# Substitutions in a minibinder against the UPF0102 protein HLUCCO07_13535

A phenylalanine ends the chain of the target, the UPF0102 protein HLUCCO07_13535 from Rhodobacterales. The loop that carries it, a preceding strand and a nearby helical stretch form the site for an 81-residue minibinder. All structures and outcomes here come from a structure prediction model, so they are plausible estimates and not measurements.

Target sequence: MTVQDKDKTLDDAIAEPACRSRGRRAHIAGALAEEQVMRHYAARGLRVVHRRWRGSRGEIDLVLRDGDAVVFVEVKSAPTHARAIESLRPAQAGRIRSAAQEFLGGELRGELTEMRLDVALVDGRGVVEVLENALADF

Starting binder: MKVNFNGHEVELPDDVELVSRKAIRIDGRPAVQVILRSSDGDEKFMHAPADDEEGVIKELNGLRLRITVDKDLNVTAREVD

Folding the sequences together gives this model.
Amino acid sequence: MTVQDKDKTLDDAIAEPACRSRGRRAHIAGALAEEQVMRHYAARGLRVVHRRWRGSRGEIDLVLRDGDAVVFVEVKSAPTHARAIESLRPAQAGRIRSAAQEFLGGELRGELTEMRLDVALVDGRGVVEVLENALADF
Amino acid sequence: MKVNFNGHEVELPDDVELVSRKAIRIDGRPAVQVILRSSDGDEKFMHAPADDEEGVIKELNGLRLRITVDKDLNVTAREVD
Repeated sequence: MTVQDKDKTLDDAIAEPACRSRGRRAHIAGALAEEQVMRHYAARGLRVVHRRWRGSRGEIDLVLRDGDAVVFVEVKSAPTHARAIESLRPAQAGRIRSAAQEFLGGELRGELTEMRLDVALVDGRGVVEVLENALADF
Repeated sequence: MKVNFNGHEVELPDDVELVSRKAIRIDGRPAVQVILRSSDGDEKFMHAPADDEEGVIKELNGLRLRITVDKDLNVTAREVD
């Protein structure tokens, strides 16, 4: 049973404070999905260093480290993994890649920093499936 | 119609364009991701695990496509009912 809180995510910027709206339910579901994804990566030895990092070029859901490497993660949730990936669009991928490049500009090795751009899918049961490097451009 | 992309074959319906193809991993397992574009300009990521004859069914602007990836990472996208 999902606990109903009034907190908002940055990607859910609807400003209706009063009652149970689509924005409020989406915010709660998104926060749970992000926590499930963070636990998934933590179990595999990666350390979360930012949640909802905002740059001038866009926002990144999660930024993690695996040693010196940086892993950028877009989190998608839906009742099934198949439905979750349907919400990812190529234009969104481009914005996430651009934001990741901005983040890397502040790293010690800059653009030489080893990095990965993942999509994490969360189903209605909280099961996480990671598409490794699915947002990279080739 | 068949497209060769850097040594890998991608078979598509005639009115579907291959925008990109790359090998990925799903929790460490080999897979292929494609970006396909319909004639109406709709683009979507689609992916399927390698060496899986059943594949996955995805929609692209009303077309239902079965995406399969063989063990050599060749992709077939075929329209289904």

In the starting complex, binder R25 and D27 pair their backbones with target E132 and V130, while binder I26 lies against target E129 and L131. Binder K22 and Q33 hydrogen bond to the backbone of the target's terminal loop. Binder F45 covers target L88, R89, P90 and A93, and binder H47 meets target I85 and L131. Each step makes substitutions in the current lead, the best binder so far.

## Step 1: R25T+D27K

R25T+D27K is predicted to be damaging relative to the starting binder. Both original residues make backbone hydrogen bonds with the target strand, and R25 also rests against target E132. A lysine might seem a remedy for the acidic D27 lying near target E129, but the model cannot place this variant reliably. Either substitution could be responsible.

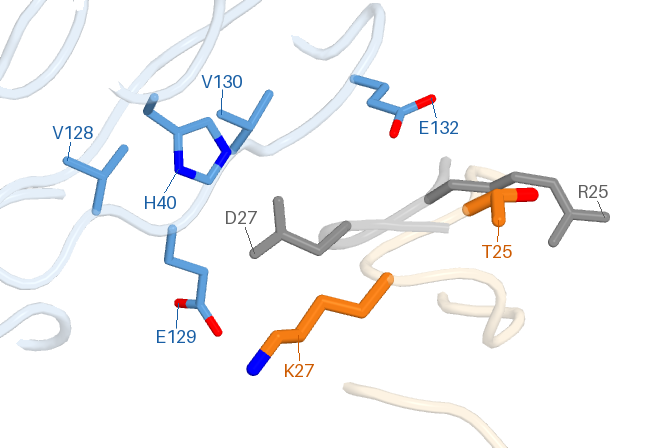
Binder R25T+D27K, overlaid on the earlier pose near target E129, V130 and E132, with old side chains in gray, new ones in orange and target residues in blue. Dashes in these pictures mark polar contacts in a single prediction; only those that persist from model to model count as bonds in the text.

## Step 2: K44L

With K44L, the binder comes out behind in the prediction. K44 sits on a strand close to another positive charge, target R89. Leucine would remove that repulsion, yet the variant has no well-defined binding position. The lysine's polarity may be worth more than its charge costs.

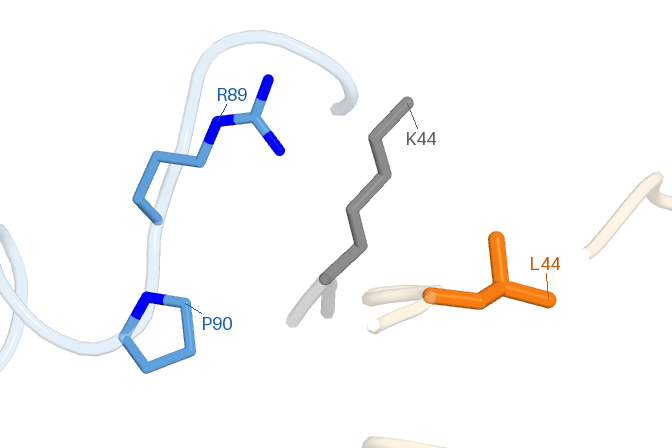
Binder K44L beside target R89 and P90.

## Step 3: S20A

S20A is predicted to be strongly advantageous. The serine has no stable contact with the target, whereas alanine rests against the terminal phenylalanine, target F138. Binder Q33 gains contact with F138 too. A methyl group probably offers this aromatic residue a better seat than a hydroxyl, which is costly to take out of water. The variant becomes the current lead.

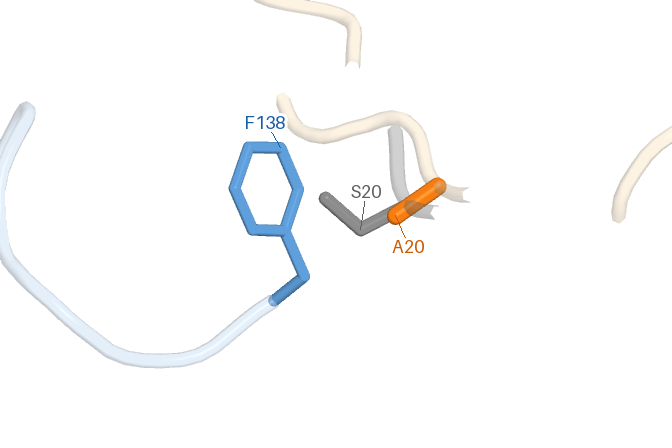
Binder S20A next to target F138.

## Step 4: Q33W

Q33W is expected to hurt. The glutamine hydrogen bonds to the backbone of target A134 and touches both A134 and F138. Tryptophan extends the packing to target I85 and L88, but loses the hydrogen bond, and the binder shifts. Despite new contacts at binder I26 and D27, binder K22 loses its bonds to target A134 and A136, and binder R25 its pairing with target E132. The added bulk seems to displace more useful interactions than it creates.

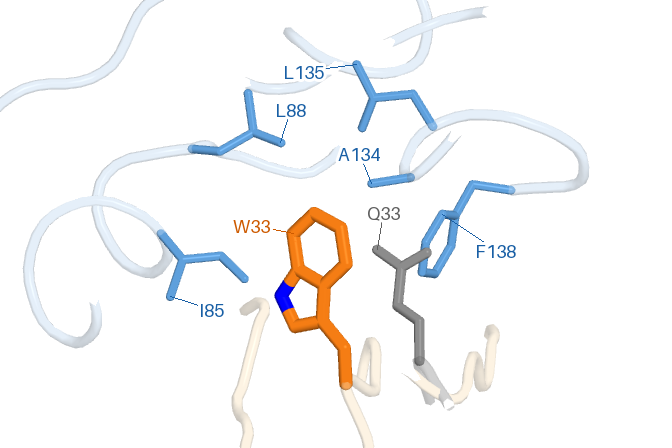
Binder Q33W among target I85, L88, A134 and F138.

## Step 5: R21Y+F45Y

By the model, R21Y+F45Y is less likely to bind than the current lead. Binder position 21 only grazes target F138 with either side chain. At position 45, tyrosine keeps the contacts with target L88, R89, P90 and F138 but loses A93. A hydroxyl may fit poorly in this largely nonpolar patch, although its effect cannot be separated from that of R21Y.

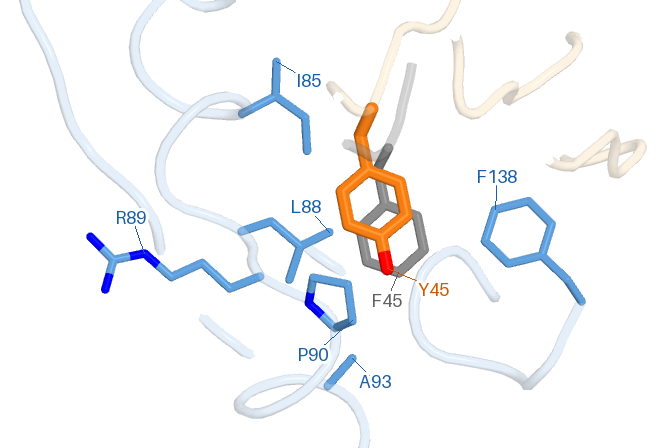
Binder F45Y with target L88, R89, P90, A93 and F138.

## Step 6: F45Q

The prediction puts F45Q behind the current lead. The phenylalanine bridges the target's L88 to A93 stretch and its terminal F138, while glutamine reaches only F138. A flexible polar side chain apparently cannot replace the broad hydrophobic face of the ring.

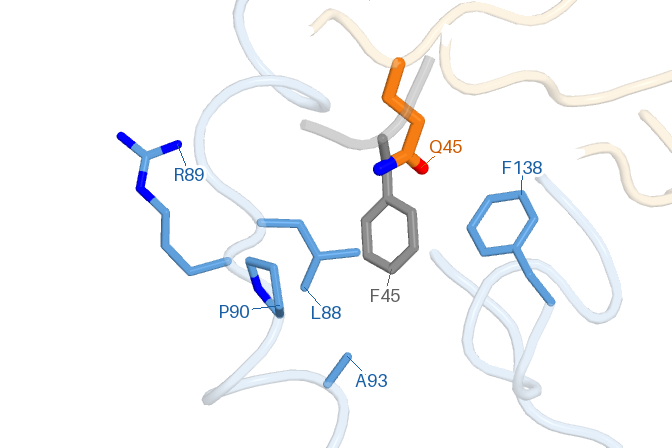
Binder F45Q facing target L88, P90, A93 and F138.

## Step 7: D27H

D27H is predicted to be severely damaging. In the current lead, this loop aspartate hydrogen bonds to target H40 and the V130 backbone, and lies against target E129 and V130. With histidine, no dependable complex emerges. A compact carboxylate that accepts hydrogen bonds probably suits this spot better than a larger, mostly neutral ring.

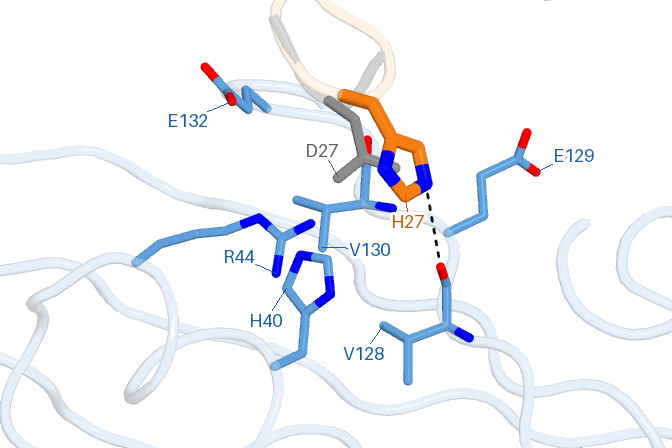
Binder D27H near target H40, E129 and V130.

## Step 8: A20S+I35R

A20S+I35R comes out far behind in the prediction. It removes the alanine that meets target F138 and an isoleucine that touches target P90 and F138, leaving the binder's placement uncertain. Undoing step 3 probably accounts for part of the loss. Since the starting binder docks with S20, the charged arginine beside a nonpolar patch likely contributes too.

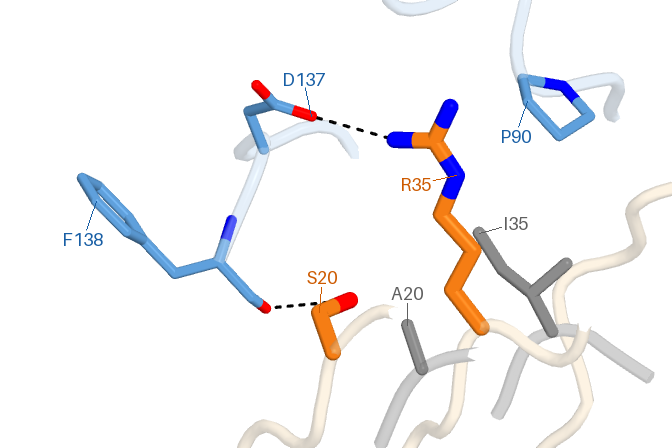
Binder A20S+I35R with target P90, D137 and F138.

## Step 9: H47L+K58L

H47L+K58L is expected to hurt considerably. Binder H47 lies against target I85 and L131, and binder K58 just brushes I85. Leucines look like a natural match for those hydrophobic partners, but the model finds no convincing arrangement. The contacts do not explain why, or which substitution matters more.

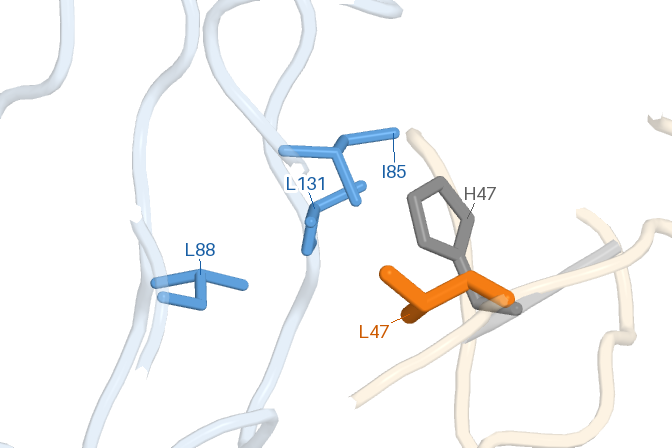
Binder H47L beside target I85, L88 and L131.

## Step 10: R25D

R25D makes the binder much less likely to bind, by the model. The arginine lies along target E132 as their backbones pair, and the aspartate variant cannot be positioned with confidence. Putting one acid opposite another plausibly disrupts the strand pairing. Losing the long, positive side chain may also have contributed in step 1.

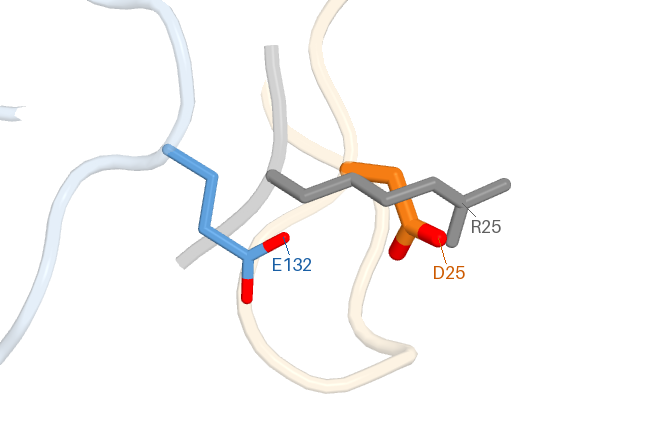
Binder R25D, overlaid on the earlier pose, opposite target E132.

## Step 11: D27W+E43K

The pair D27W+E43K is predicted to be highly damaging. It replaces the aspartate bonded to target H40 and V130, along with a glutamate at the fringe of target R89 and P90. No reliable docking results. A bulky ring at position 27 is a likely cause, given step 7, though a lysine near target R89 could add repulsion.

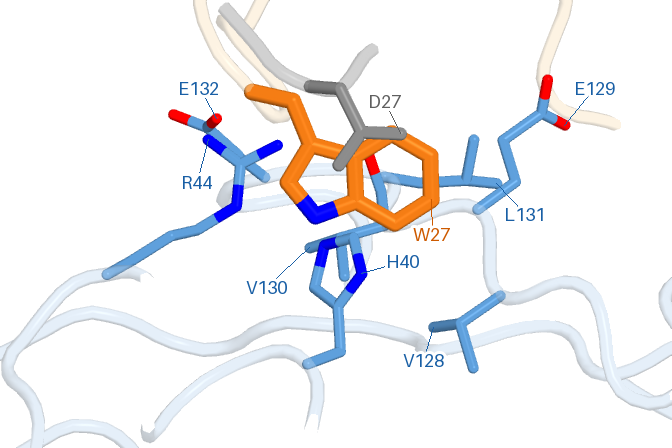
Binder D27W, overlaid on the earlier pose, near target H40, R44 and V130.

## Step 12: E43W+K58L

E43W+K58L falls far behind the current lead in the prediction. Tryptophan turns a marginal contact with target P90 into packing, while leucine loses the lysine's faint contact with target I85. Binder F45 now reaches target I85 and binder H47 bonds to target E129, but binder K22 loses its bond to the target A136 backbone. That loss may matter, although these mixed changes do not clearly explain so large a drop.

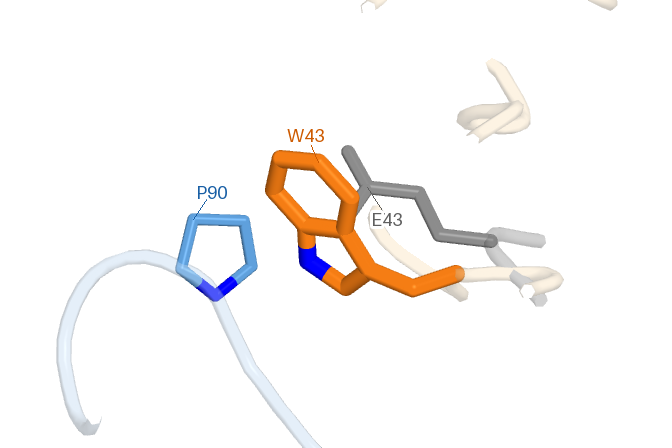
Binder E43W at target P90, with the old binder overlaid on the new pose.

## Step 13: I26F

I26F is expected to hurt greatly. The isoleucine sits against target E129 and L131, between the two binder residues that pair with the target strand. With phenylalanine, the model settles on no clear binding mode. The larger ring may hold the backbones apart, and the strand may also miss isoleucine's β-branching.

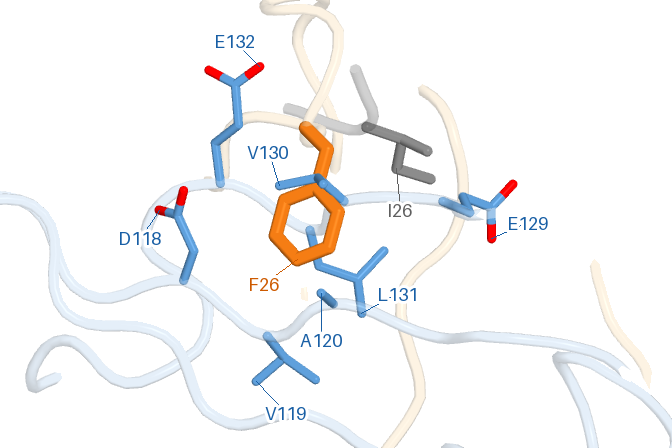
Binder I26F, overlaid on the earlier pose, near target A120, E129 and L131.

## Step 14: I24V

I24V is predicted to be very damaging. The isoleucine only skims target E132, N133 and A134, and valine still skims the first two. Elsewhere, binder D27 comes close to the like charge of target E129. These small differences hardly explain the outcome, though the missing carbon might alter the binder's own packing beneath the paired strand.

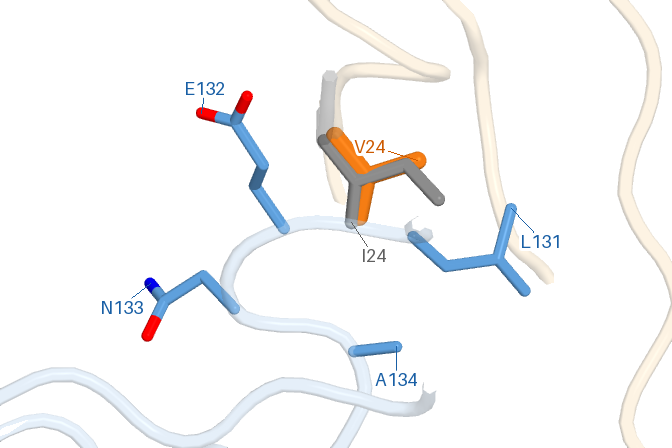
Binder I24V alongside target E132, N133 and A134.

## Step 15: Q33Y

The Q33Y variant is far less likely to bind, by the model. Tyrosine replaces the amide that bonds to the target A134 backbone, and the complex becomes poorly defined. Together with Q33W, this suggests that the space beside target A134 and F138 suits a slender hydrogen-bonding side chain better than an aromatic one.

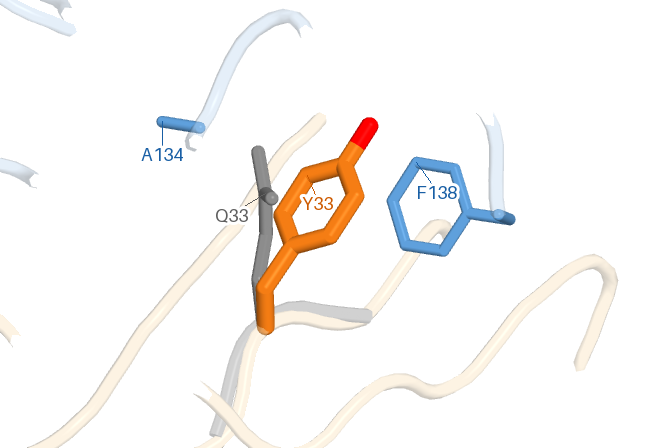
Binder Q33Y, overlaid on the earlier pose, beside target A134 and F138.

## Step 16: K44D

K44D is predicted to be tolerated, with essentially no change. Aspartate converts the like-charge approach to target R89 into a salt bridge, but the current lead keeps its lysine. Water may screen this charge pair. Since either charge serves and leucine fares worse, polarity seems more important here than sign.

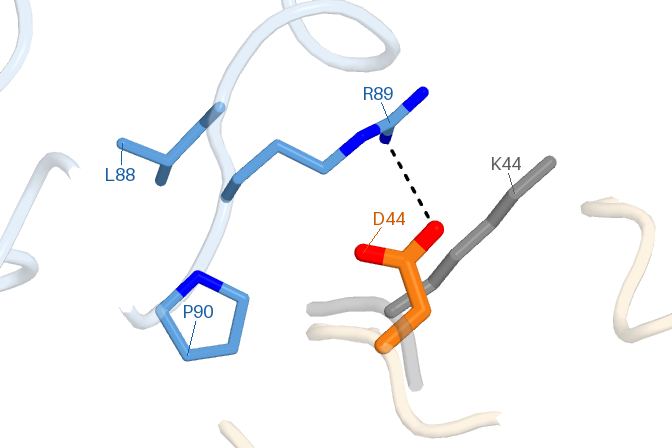
Binder K44D near target L88, R89 and P90.

## Step 17: K58Y

K58Y is expected to help. Where lysine scarcely reaches target I85, tyrosine lies against both A82 and I85 on the target helix. The ring probably covers nonpolar surface beyond the reach of leucine, which makes no lasting contact from this position in step 12. K58Y joins S20A in the current lead.

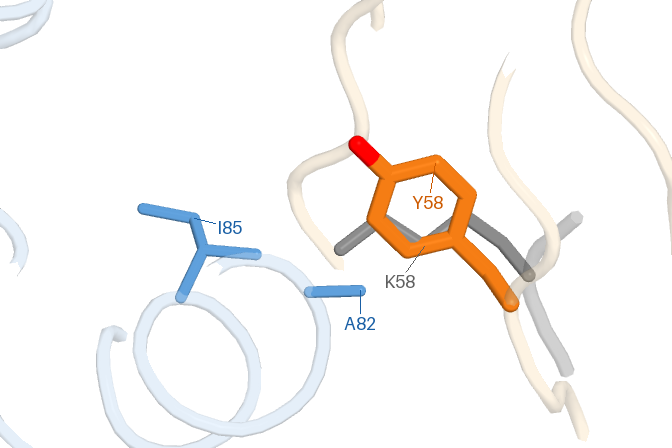
Binder K58Y beside target A82 and I85.

## Step 18: D15S

D15S comes out about level in the prediction. Neither aspartate nor serine in this binder loop keeps any contact with the target, which fits the neutral outcome. The current lead retains D15.

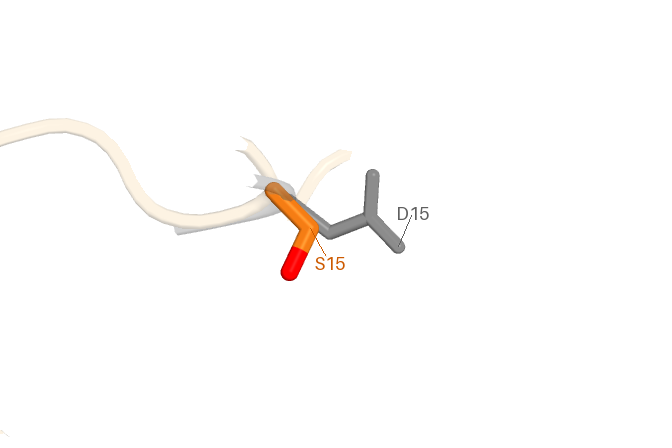
Binder D15S, with no target residue near enough to be drawn.

## Step 19: I35L+E59Y

I35L+E59Y comes out ahead in the prediction. Leucine keeps the isoleucine's contact with target P90 but gives up F138, and position 59 only grazes target E86 before and after. Binder F45 also loses contact with target R89. The contacts do not account for the gain, and neither substitution can be credited alone. Both are carried forward.

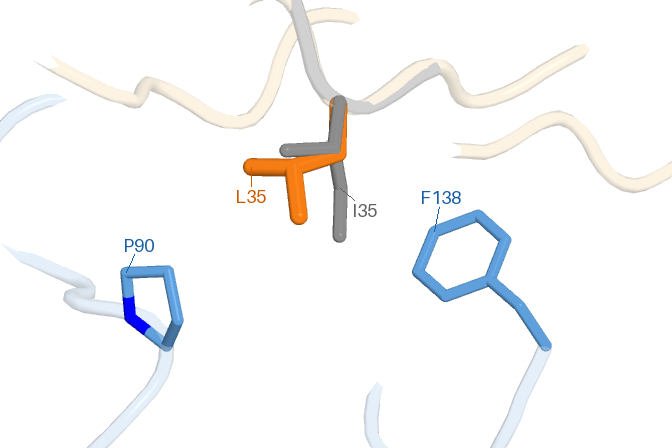
Binder I35L with target P90 and F138.

## S20A+I35L+K58Y+E59Y

The best design overall carries S20A+I35L+K58Y+E59Y. It comes out far ahead of the starting binder in the prediction, and its interface is modelled with confidence.

Final binder: MKVNFNGHEVELPDDVELVARKAIRIDGRPAVQVLLRSSDGDEKFMHAPADDEEGVIYYLNGLRLRITVDKDLNVTAREVD

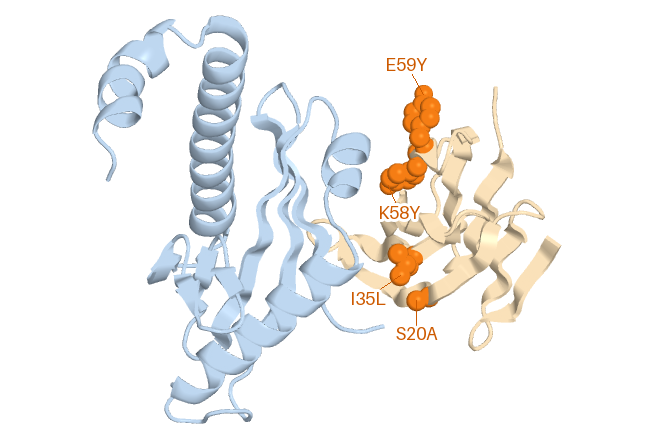
The whole final complex, with the target in pale blue, the binder in pale orange and the side chains of S20A+I35L+K58Y+E59Y as orange spheres.

The predictions favor a binder that pairs with the target strand at V130 and E132. This segment does best with a long positive side chain at binder position 25, isoleucines at 24 and 26, and a compact aspartate at 27 bonding to target H40. Binder K22 and Q33 hold the backbone of the target's terminal loop through slender hydrogen-bond donors, although K22 itself is never varied.

Around these polar anchors, the predictions favor closely fitted nonpolar contacts: alanine at binder position 20 for target F138, phenylalanine at 45 for target L88, P90, A93 and F138, an aliphatic residue at 35 for target P90, and tyrosine at 58 for target A82 and I85. Binder H47 combines packing against target I85 and L131 with a hydrogen bond to target E129. Binder position 44 accepts either charge.

By the model, the changes to avoid in the binder are rings at 26, 27 or 33, aspartate at 25, valine at 24, leucine at 44, and polar replacements such as serine at 20 or glutamine at 45. Extra packing is not favored in the variants that also lose hydrogen bonds to the target's terminal loop.